Shaping a Minibinder to a DUF1638 Domain-Containing Protein

A site that mixes oily side chains with charged ones poses a double problem: a partner must cover the nonpolar surface without stranding polar groups away from water. The DUF1638 domain-containing protein of a Gammaproteobacteria bacterium presents such a site, here to an 84-residue minibinder. All structures are modeled, so every effect on binding is a prediction rather than a measurement.

Target sequence: MTSKVLIIACGALSLELNQIKKLNSWDHVTIKCLNAELHNTPKLIPEKIKEKYIALKDDFQKVFVAYADCGTGGMLDSFLKEYNLERLDGAHCF

Starting binder: GDPEIQKILVHMFIYMLRRWKERKRSKIYFRRAKFLYRYLVNRYGINDLILDIDPDKLTDETLEKIVDELEENKDEILAEIEAQ

The two are predicted to dock like this:
Amino acid sequence: MTSKVLIIACGALSLELNQIKKLNSWDHVTIKCLNAELHNTPKLIPEKIKEKYIALKDDFQKVFVAYADCGTGGMLDSFLKEYNLERLDGAHCF
Amino acid sequence: GDPEIQKILVHMFIYMLRRWKERKRSKIYFRRAKFLYRYLVNRYGINDLILDIDPDKLTDETLEKIVDELEENKDEILAEIEAQ
């Protein structure tokens, strides 16, 4: 009875998320981190998240996007709404 | 919401709190903890399970109170999340 969860996250959270996964033995959670330097080119963030999501979504029951808005001007939210995905609320990056 | 995602985010919050304390009230981990607390309050109402503190008014002192509550009641809080 295990829902497979995909977390697509900013690379700045990579250590923390993987440590938490290890400490809790969450074998059902897969963490895919994108390059933290994407915050220097925020228009690419939704595109890169979409690429990862499309490549992996069929293997998972749940997908969560561990990104705030990060300066995408609402483009990330437009993508997430299209695919009915949830992200962290707020404008701040980690 | 999704109780699995809520549980993961609570564990992230707890992790950031522990790092904040280990690093003598590190501003980086304070900001991360504050961001997660705001999300958990707004999306999941976590303040009803931990402490009813306005996430926009968090200080190092109120964050210590949240740490104390979590250290005392973590298993109960996580069980309540699973029951949702």
């Amino acid at each position: 009875m295990t829902s497979k969860v995909l977390i697509i996250a900013c690379g700045a959270l990579s250590l923390e998320l993987n440590q938490i996964k290890k400490l809790n033995s969450w074998d059902h959670v897969t963490i895919k981190c994108l390059n933290a330097e994407l915050h220097n080119t925020p228009k690419l963030i939704p595109e890169k998240i979409k690429e990862k999501y499309i490549a992996l979504k069929d293997d998972f029951q749940k997908v969560f996007v561990a990104y705030a808005d990060c300066g995408t001007g609402g483009m990330l939210d437009s993508f997430l709404k299209e695919y009915n995905l949830e992200r962290l609320d707020g404008a701040h990056c980690f | 919401g999704d109780p699995e995602i809520q549980k993961i985010l609570v564990h992230m919050f707890i992790y950031m709190l522990r790092r904040w304390k280990e690093r003598k009230r590190s501003k980086i981990y304070f900001r991360r903890a504050k961001f997660l607390y705001r999300y958990l309050v707004n999306r999941y109402g976590i303040n009803d399970l931990i402490l009813d503190i306005d996430p926009d008014k968090l200080t190092d002192e109120t964050l210590e109170k949240i740490v104390d509550e979590l250290e005392e009641n973590k298993d109960e809080i996580l069980a309540e999340i699973e029951a949702q």

At the outset, binder helix 1 lies across target Phe64, Trp26 and the helical stretch from Glu16 to Asn24. Helix 2 meets target Glu16 and the loop from Glu86 to Phe94. Each round makes its swaps in the parent, the best design so far.

1. Modeling places p.Glu4Pro + p.Leu36Ser + p.Arg43Trp far below the parent. In the parent, Glu4 hydrogen-bonds to target His28, Leu36 grazes target Leu88, and Arg43 forms a salt bridge with target Glu86. The variant cannot be placed reliably, so its contacts are unknown. Proline and tryptophan cannot reproduce those polar pairings, and serine removes nonpolar bulk; any of these may matter.

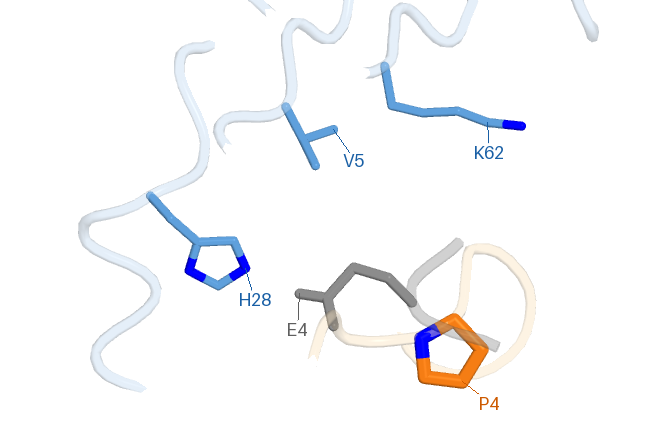
The p.Glu4Pro swap near target Val5, His28 and Lys62, with the old side chain gray, the new one orange and target residues blue. In every panel, a dashed line is a polar contact in that particular model; only those that persist from model to model count as bonds in the text.

2. Carrying p.His11Asn + p.Tyr29Phe + p.Arg43His, the binder is predicted to attach about as firmly as the parent, which stays. Binder residue 11 keeps target Trp26 but loses Asn24, and residue 29 still only brushes target Glu16. His43 trades the salt bridge with target Glu86 for a hydrogen bond to Asp89, perhaps a roughly even exchange.

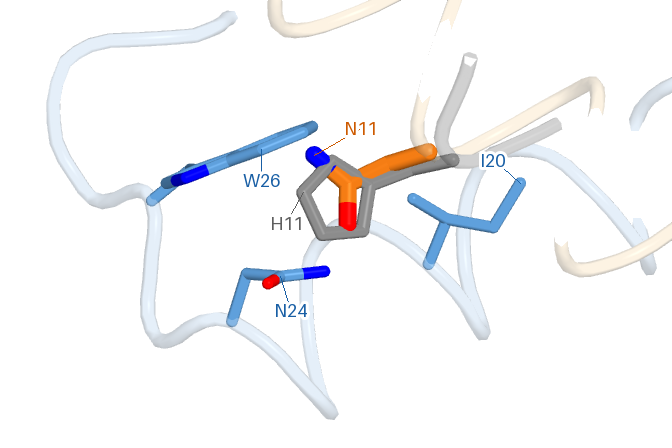
The p.His11Asn swap with target Ile20, Asn24 and Trp26.

3. The set p.His11Asp + p.Tyr39His is predicted to outperform the parent by a wide margin, and replaces it. On helix 1, Asp11 still rests against target Asn24 and Trp26 and adds a hydrogen bond to the latter, whose indole NH suits a carboxylate. On helix 2, the smaller His39 retains target Phe64, Leu88 and the bond to Glu86, while gaining hydrogen bonds to the backbone of Arg87 and Asp89. Adding polar bonds while keeping most packing plausibly explains the gain, though neither swap is isolated.

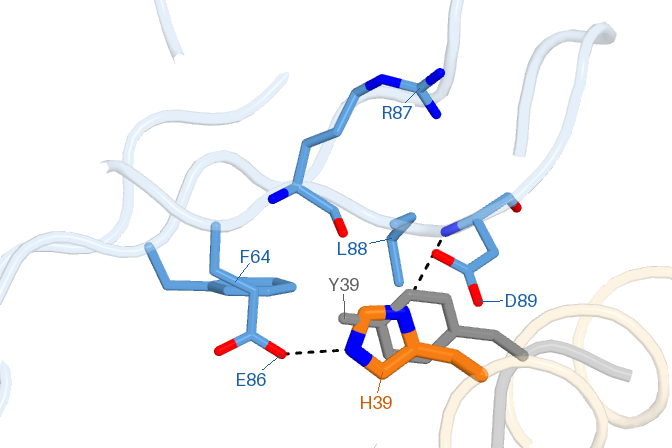
The p.Tyr39His swap with target Phe64 and Glu86 through Asp89.

4. When p.Leu17Ala + p.Phe35Val + p.Asp48Lys is applied, binding is expected to strengthen, and this variant becomes the parent. Binder Phe35 lies against target His92, Cys93 and Phe94, whereas Val35 keeps only Phe94. Binder Arg31, Arg32 and Asn42 now reach target Phe94, Leu13 and Asp89, respectively, although binder His39 lets go of target Glu86. The smaller side chain may let helix 2 settle differently. Binder residues 17 and 48 have no lasting target contact but could contribute indirectly.

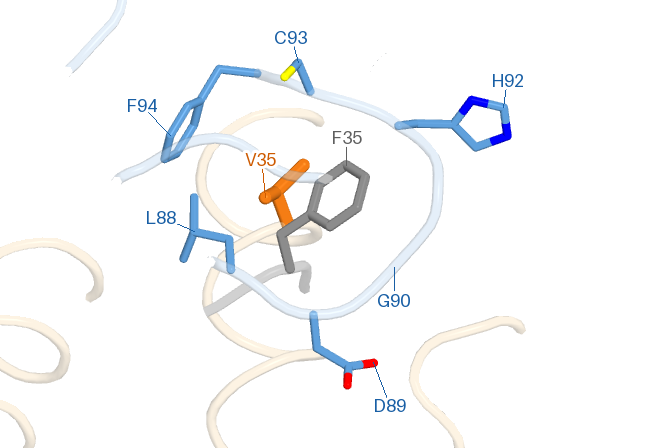
The p.Phe35Val swap with target loop residues including His92, Cys93 and Phe94.

5. Computation ranks p.Ile5Val + p.Leu9Phe far below the parent. Both original helix 1 residues rest on target Phe64. Val5 leaves that ring and only skims target Lys62, while Phe9 keeps it and adds target Leu88. Binder His39 also stops packing against target Asp89. A gap beside a bulky ring may disturb the fit.

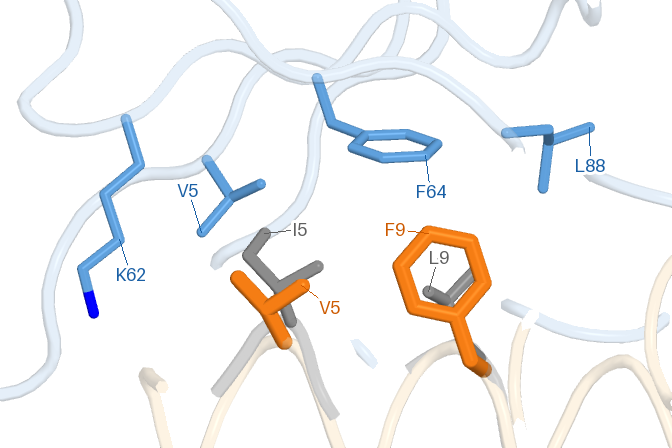
The swaps p.Ile5Val + p.Leu9Phe with target Val5, Lys62, Phe64 and Leu88.

6. With p.Ile5Thr + p.Ile8Lys, the binder is expected to attach far less firmly. The parent's Ile5 covers target Phe64, and its Ile8 sits among target Val5, Ile7 and Trp26. No dependable bound arrangement emerges for the variant. Burying a hydroxyl and a charge against this oily surface would probably cost more in lost hydration than it repays.

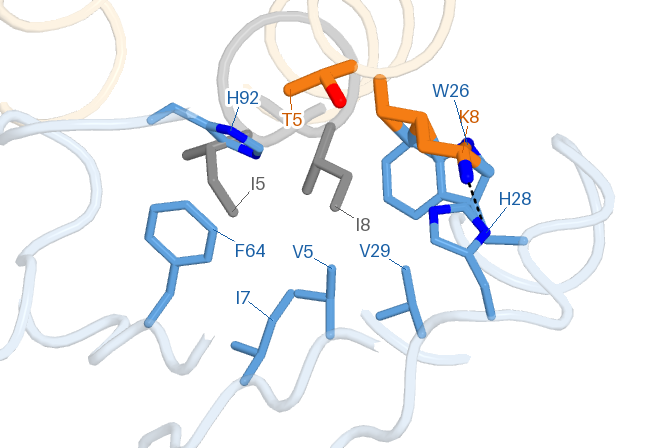
The swaps p.Ile5Thr + p.Ile8Lys with target residues including Val5, Ile7, Trp26 and Phe64.

7. The pair p.Met16Leu + p.Leu36Tyr is computed to underperform the parent greatly. Binder residue 16 touches the target only lightly in either form, while residue 36, on helix 2, shifts from target Phe94 to Leu88. Binder Asp11 loses its hydrogen bond to target Trp26, and binder Met12 loses contact with the same residue. The new shapes may push helix 1 out of position.

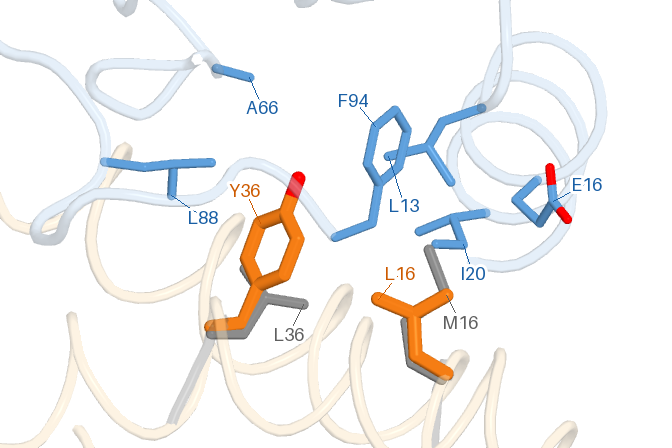
The swaps p.Met16Leu + p.Leu36Tyr with target residues including Glu16, Leu88 and Phe94.

8. When p.Val67Tyr + p.Glu72Lys is introduced, predicted binding persists about unchanged, and the parent stays. Both positions lie on helix 3 and hold no stable contact with the target before or after. Packing gained and lost elsewhere appears to balance.

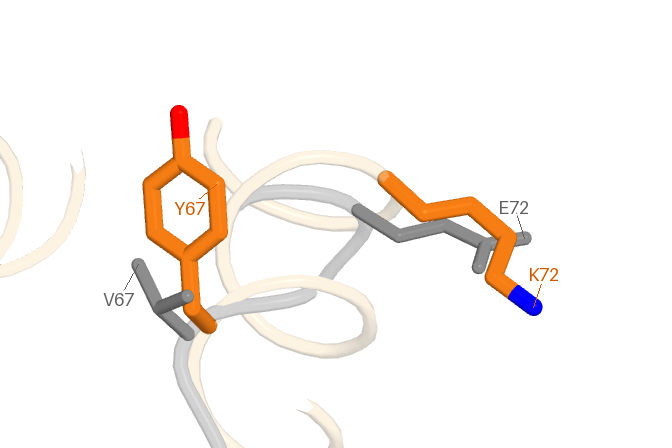
The swaps p.Val67Tyr + p.Glu72Lys, with no target residue near enough to draw.

9. Modeling puts p.Tyr29Phe + p.Arg32Lys + p.His39Gly far below the parent. On helix 2, Phe29 lacks the hydroxyl for the hydrogen bond to target Glu16. Lys32 preserves the salt bridge to that glutamate but exchanges target Leu13 for a bond to the Ala12 backbone. Gly39 gives up packing on target Phe64 and Leu88 and the backbone bond to Asp89. Removing the histidine looks the costliest change, but the other two cannot be excluded.

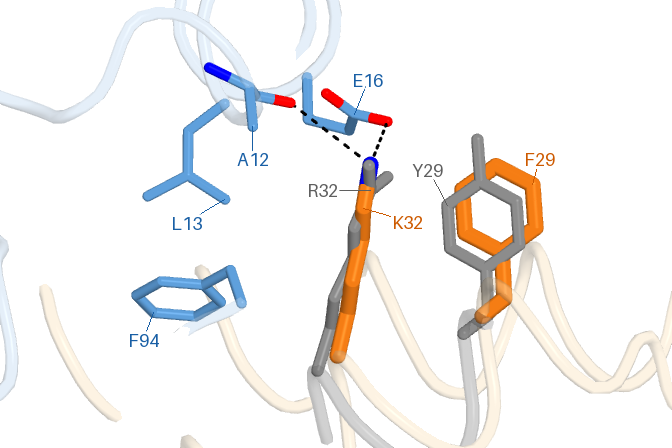
The swaps p.Tyr29Phe + p.Arg32Lys with target Ala12, Leu13, Glu16 and Phe94.

10. Carrying p.Ile5Leu + p.Arg43Lys, the binder is predicted to hold less firmly. Leu5 still meets target Phe64, but Lys43 fails to maintain the salt bridge with target Glu86, and the bridge from binder Asp2 to target Lys62 also disappears. Conserving size or charge may not be enough when branching and reach change.

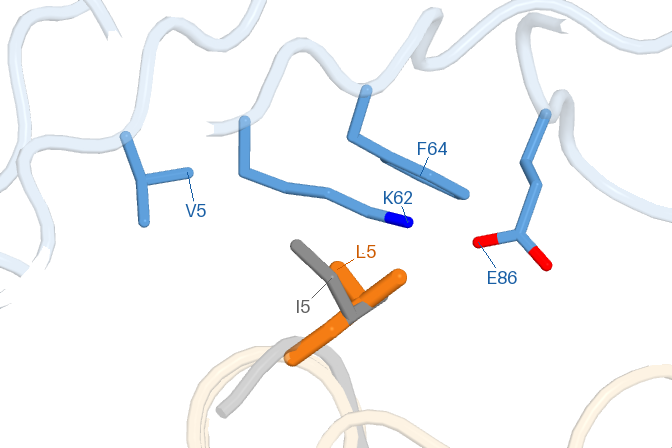
The p.Ile5Leu swap with target Val5, Lys62, Phe64 and Glu86.

11. The set p.Ile5Val + p.Leu9Gln is predicted to underperform the parent. Both new residues still touch target Phe64, but binder His39 loses that ring and binder Met12 loses target Trp26. A shorter branch and a polar amide probably cover the aromatic surface less well. Round 5 shares Val5 and falls further, suggesting that position 9 tolerates a flexible chain better than a ring.

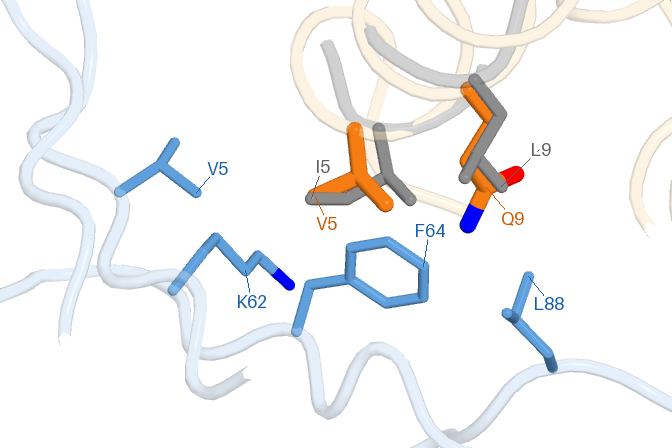
The swaps p.Ile5Val + p.Leu9Gln with target Val5, Lys62, Phe64 and Leu88.

12. When p.Leu9Met + p.Arg23Glu is applied, modeled binding strengthens, and both swaps pass into the parent. Met9 lies on target Phe64 as leucine does, and its unbranched, nonpolar chain may adapt better to the ring. Binder Arg43 moves its salt bridge from target Glu86 to Asp89. Binder residue 23 has no persistent target contact, though its charge reversal could share the credit.

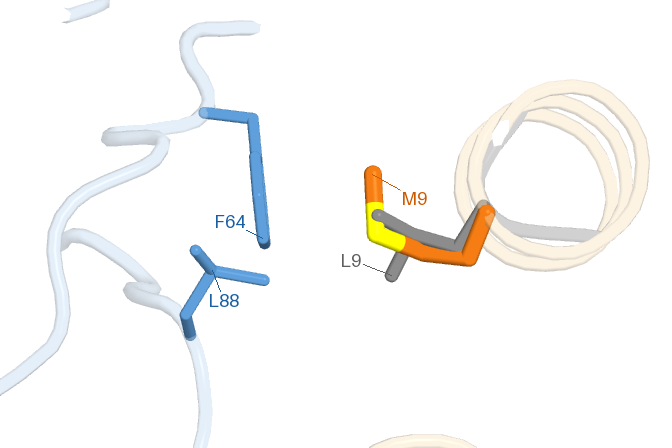
The p.Leu9Met swap with target Phe64 and Leu88.

13. Computation places p.Asp75Glu + p.Glu80Ala about level with the parent, which is retained. Neither helix 3 position engages the target in either form. Binder Arg31 loses a hydrogen bond to the backbone of target Phe94, apparently at little cost.

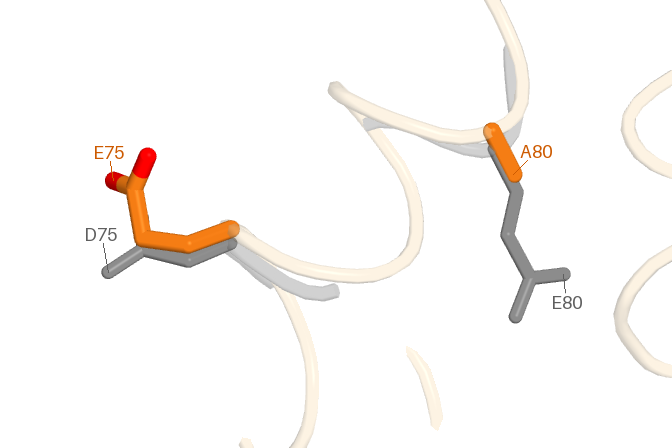
The swaps p.Asp75Glu + p.Glu80Ala, with no target residue within drawing range.

14. Bearing p.Glu72Lys + p.Asp75Glu, the binder is expected to attach less firmly. These helix 3 residues remain off the interface, and each swap has already appeared in a roughly neutral pair. The contacts do not explain the decline.

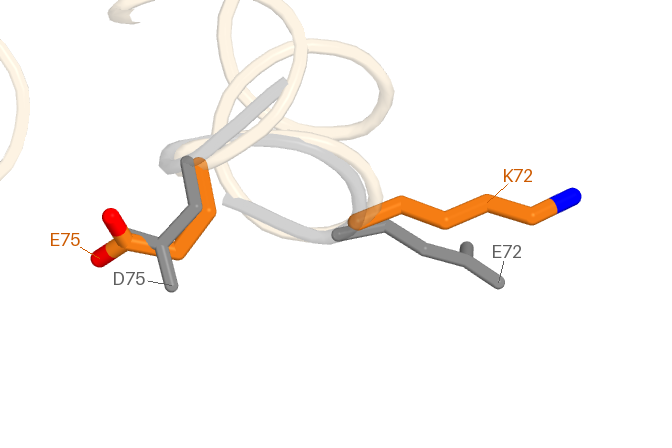
The swaps p.Glu72Lys + p.Asp75Glu, with no target residue close enough to show.

15. The pair p.Lys74Arg + p.Asp75Glu is computed to fall short of the parent. On helix 3, Arg74 loses lysine's glancing contact with target Asn24, and residue 75 stays disengaged. Target Trp26 loses both its hydrogen bond to binder Asp11 and its packing with binder Met12, an indirect change that may account for the drop.

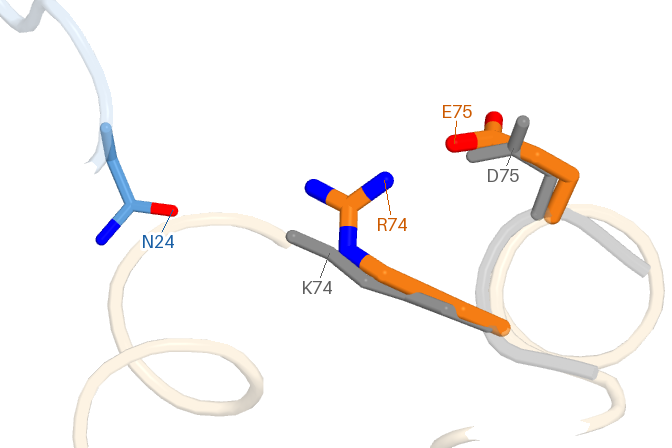
The swaps p.Lys74Arg + p.Asp75Glu with target Asn24.

16. When p.Lys24Gly + p.Lys74Arg is introduced, binding is predicted to weaken. Binder residue 24 sits in a loop without lasting target contact, and residue 74 still grazes target Asn24. The bond from binder Asp11 to target Trp26 again vanishes. This casts suspicion on the shared Arg74, although glycine could also loosen the loop.

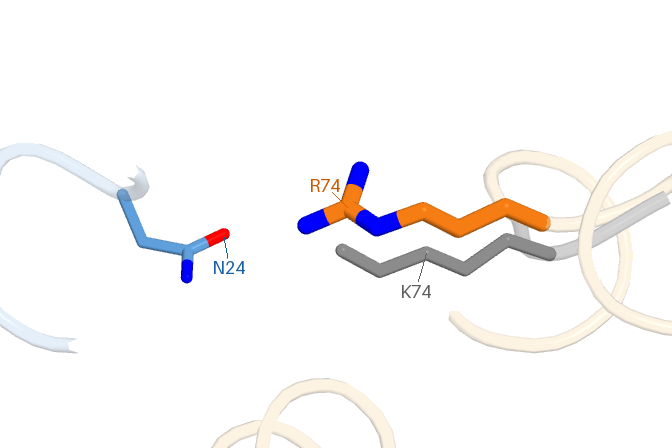
The p.Lys74Arg swap with target Asn24.

17. Modeling ranks p.Thr62Ser + p.Glu69Tyr below the parent. Neither helix 3 position holds the target before or after. Binder Tyr44 gains a hydrogen bond to target Glu86, while binder Glu4 and Arg43 lose packing against target His28 and Asp89, respectively. How the swaps cause this is unclear.

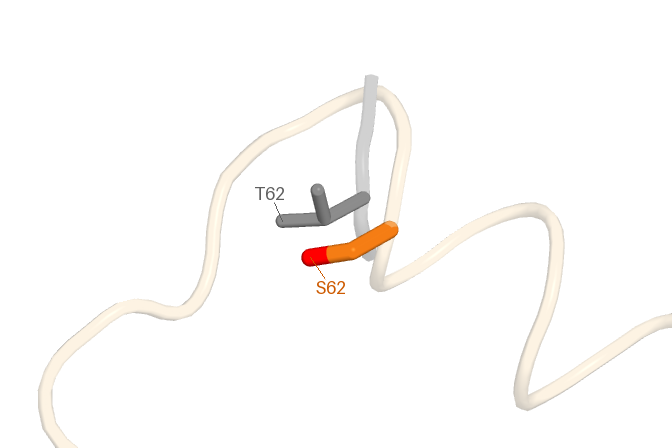
The p.Thr62Ser swap, with no target residue near enough to draw.

18. Carrying p.Met12Ile + p.His39Tyr, the binder is predicted to attach far less firmly. Ile12 keeps methionine's partners, target Leu17, Ile20 and Trp26. Tyr39 retains target Phe64 and Leu88 and bonds to Glu86, but loses both the packing and the backbone bond at Asp89. Together with round 3, this points to histidine as the better fit for the target loop, though branching at position 12 may also cost something.

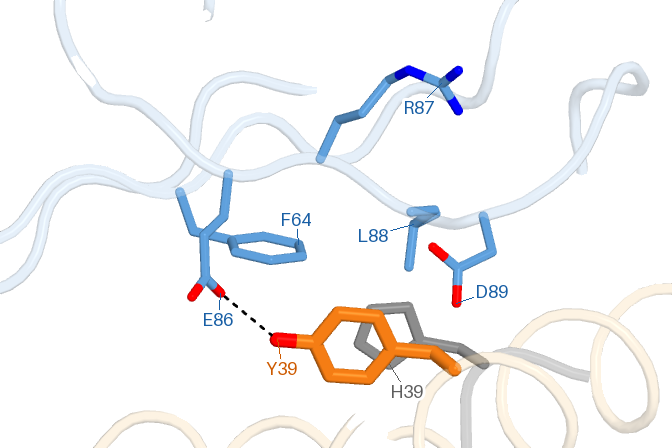
The p.His39Tyr swap with target Phe64 and Glu86 through Asp89.

The best design is that of round 12, predicted to bind far better than the start. It carries p.Leu9Met + p.His11Asp + p.Leu17Ala + p.Arg23Glu + p.Phe35Val + p.Tyr39His + p.Asp48Lys.

Final binder: GDPEIQKIMVDMFIYMARRWKEEKRSKIYFRRAKVLYRHLVNRYGINKLILDIDPDKLTDETLEKIVDELEENKDEILAEIEAQ

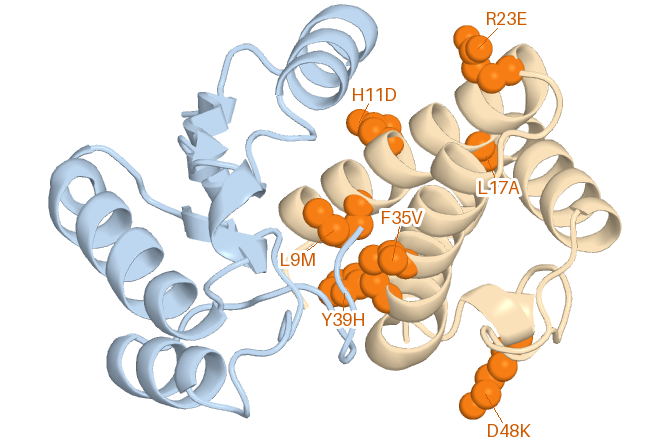
The final complex, with the target pale blue, the binder pale orange and side chains that differ from the start as orange spheres.

The predictions favor a nonpolar stripe along binder helix 1: Ile5 and a flexible Met9 on target Phe64, Ile8 on target Ile7 and Trp26, and Met12 and Tyr15 against the target helix. Beside this stripe they favor a hydrogen-bond acceptor, Asp11, for target Trp26.

On helix 2 they favor compact aliphatic residues at 35 and 36 against target Phe94, and a histidine at 39 that both packs and bonds to the backbone of target Asp89. The target's acids find polar partners, with binder Tyr29 and Arg32 serving Glu16, and binder Asn42 and Arg43 serving Asp89.

Because the swaps come in groups, the cautions are inferences. The predictions disfavor polar residues at binder positions 5 and 8, reshaping Ile5, rings at 9 or 36, and glycine or tyrosine at 39. None of the swaps tried on helix 3 brings a predicted gain.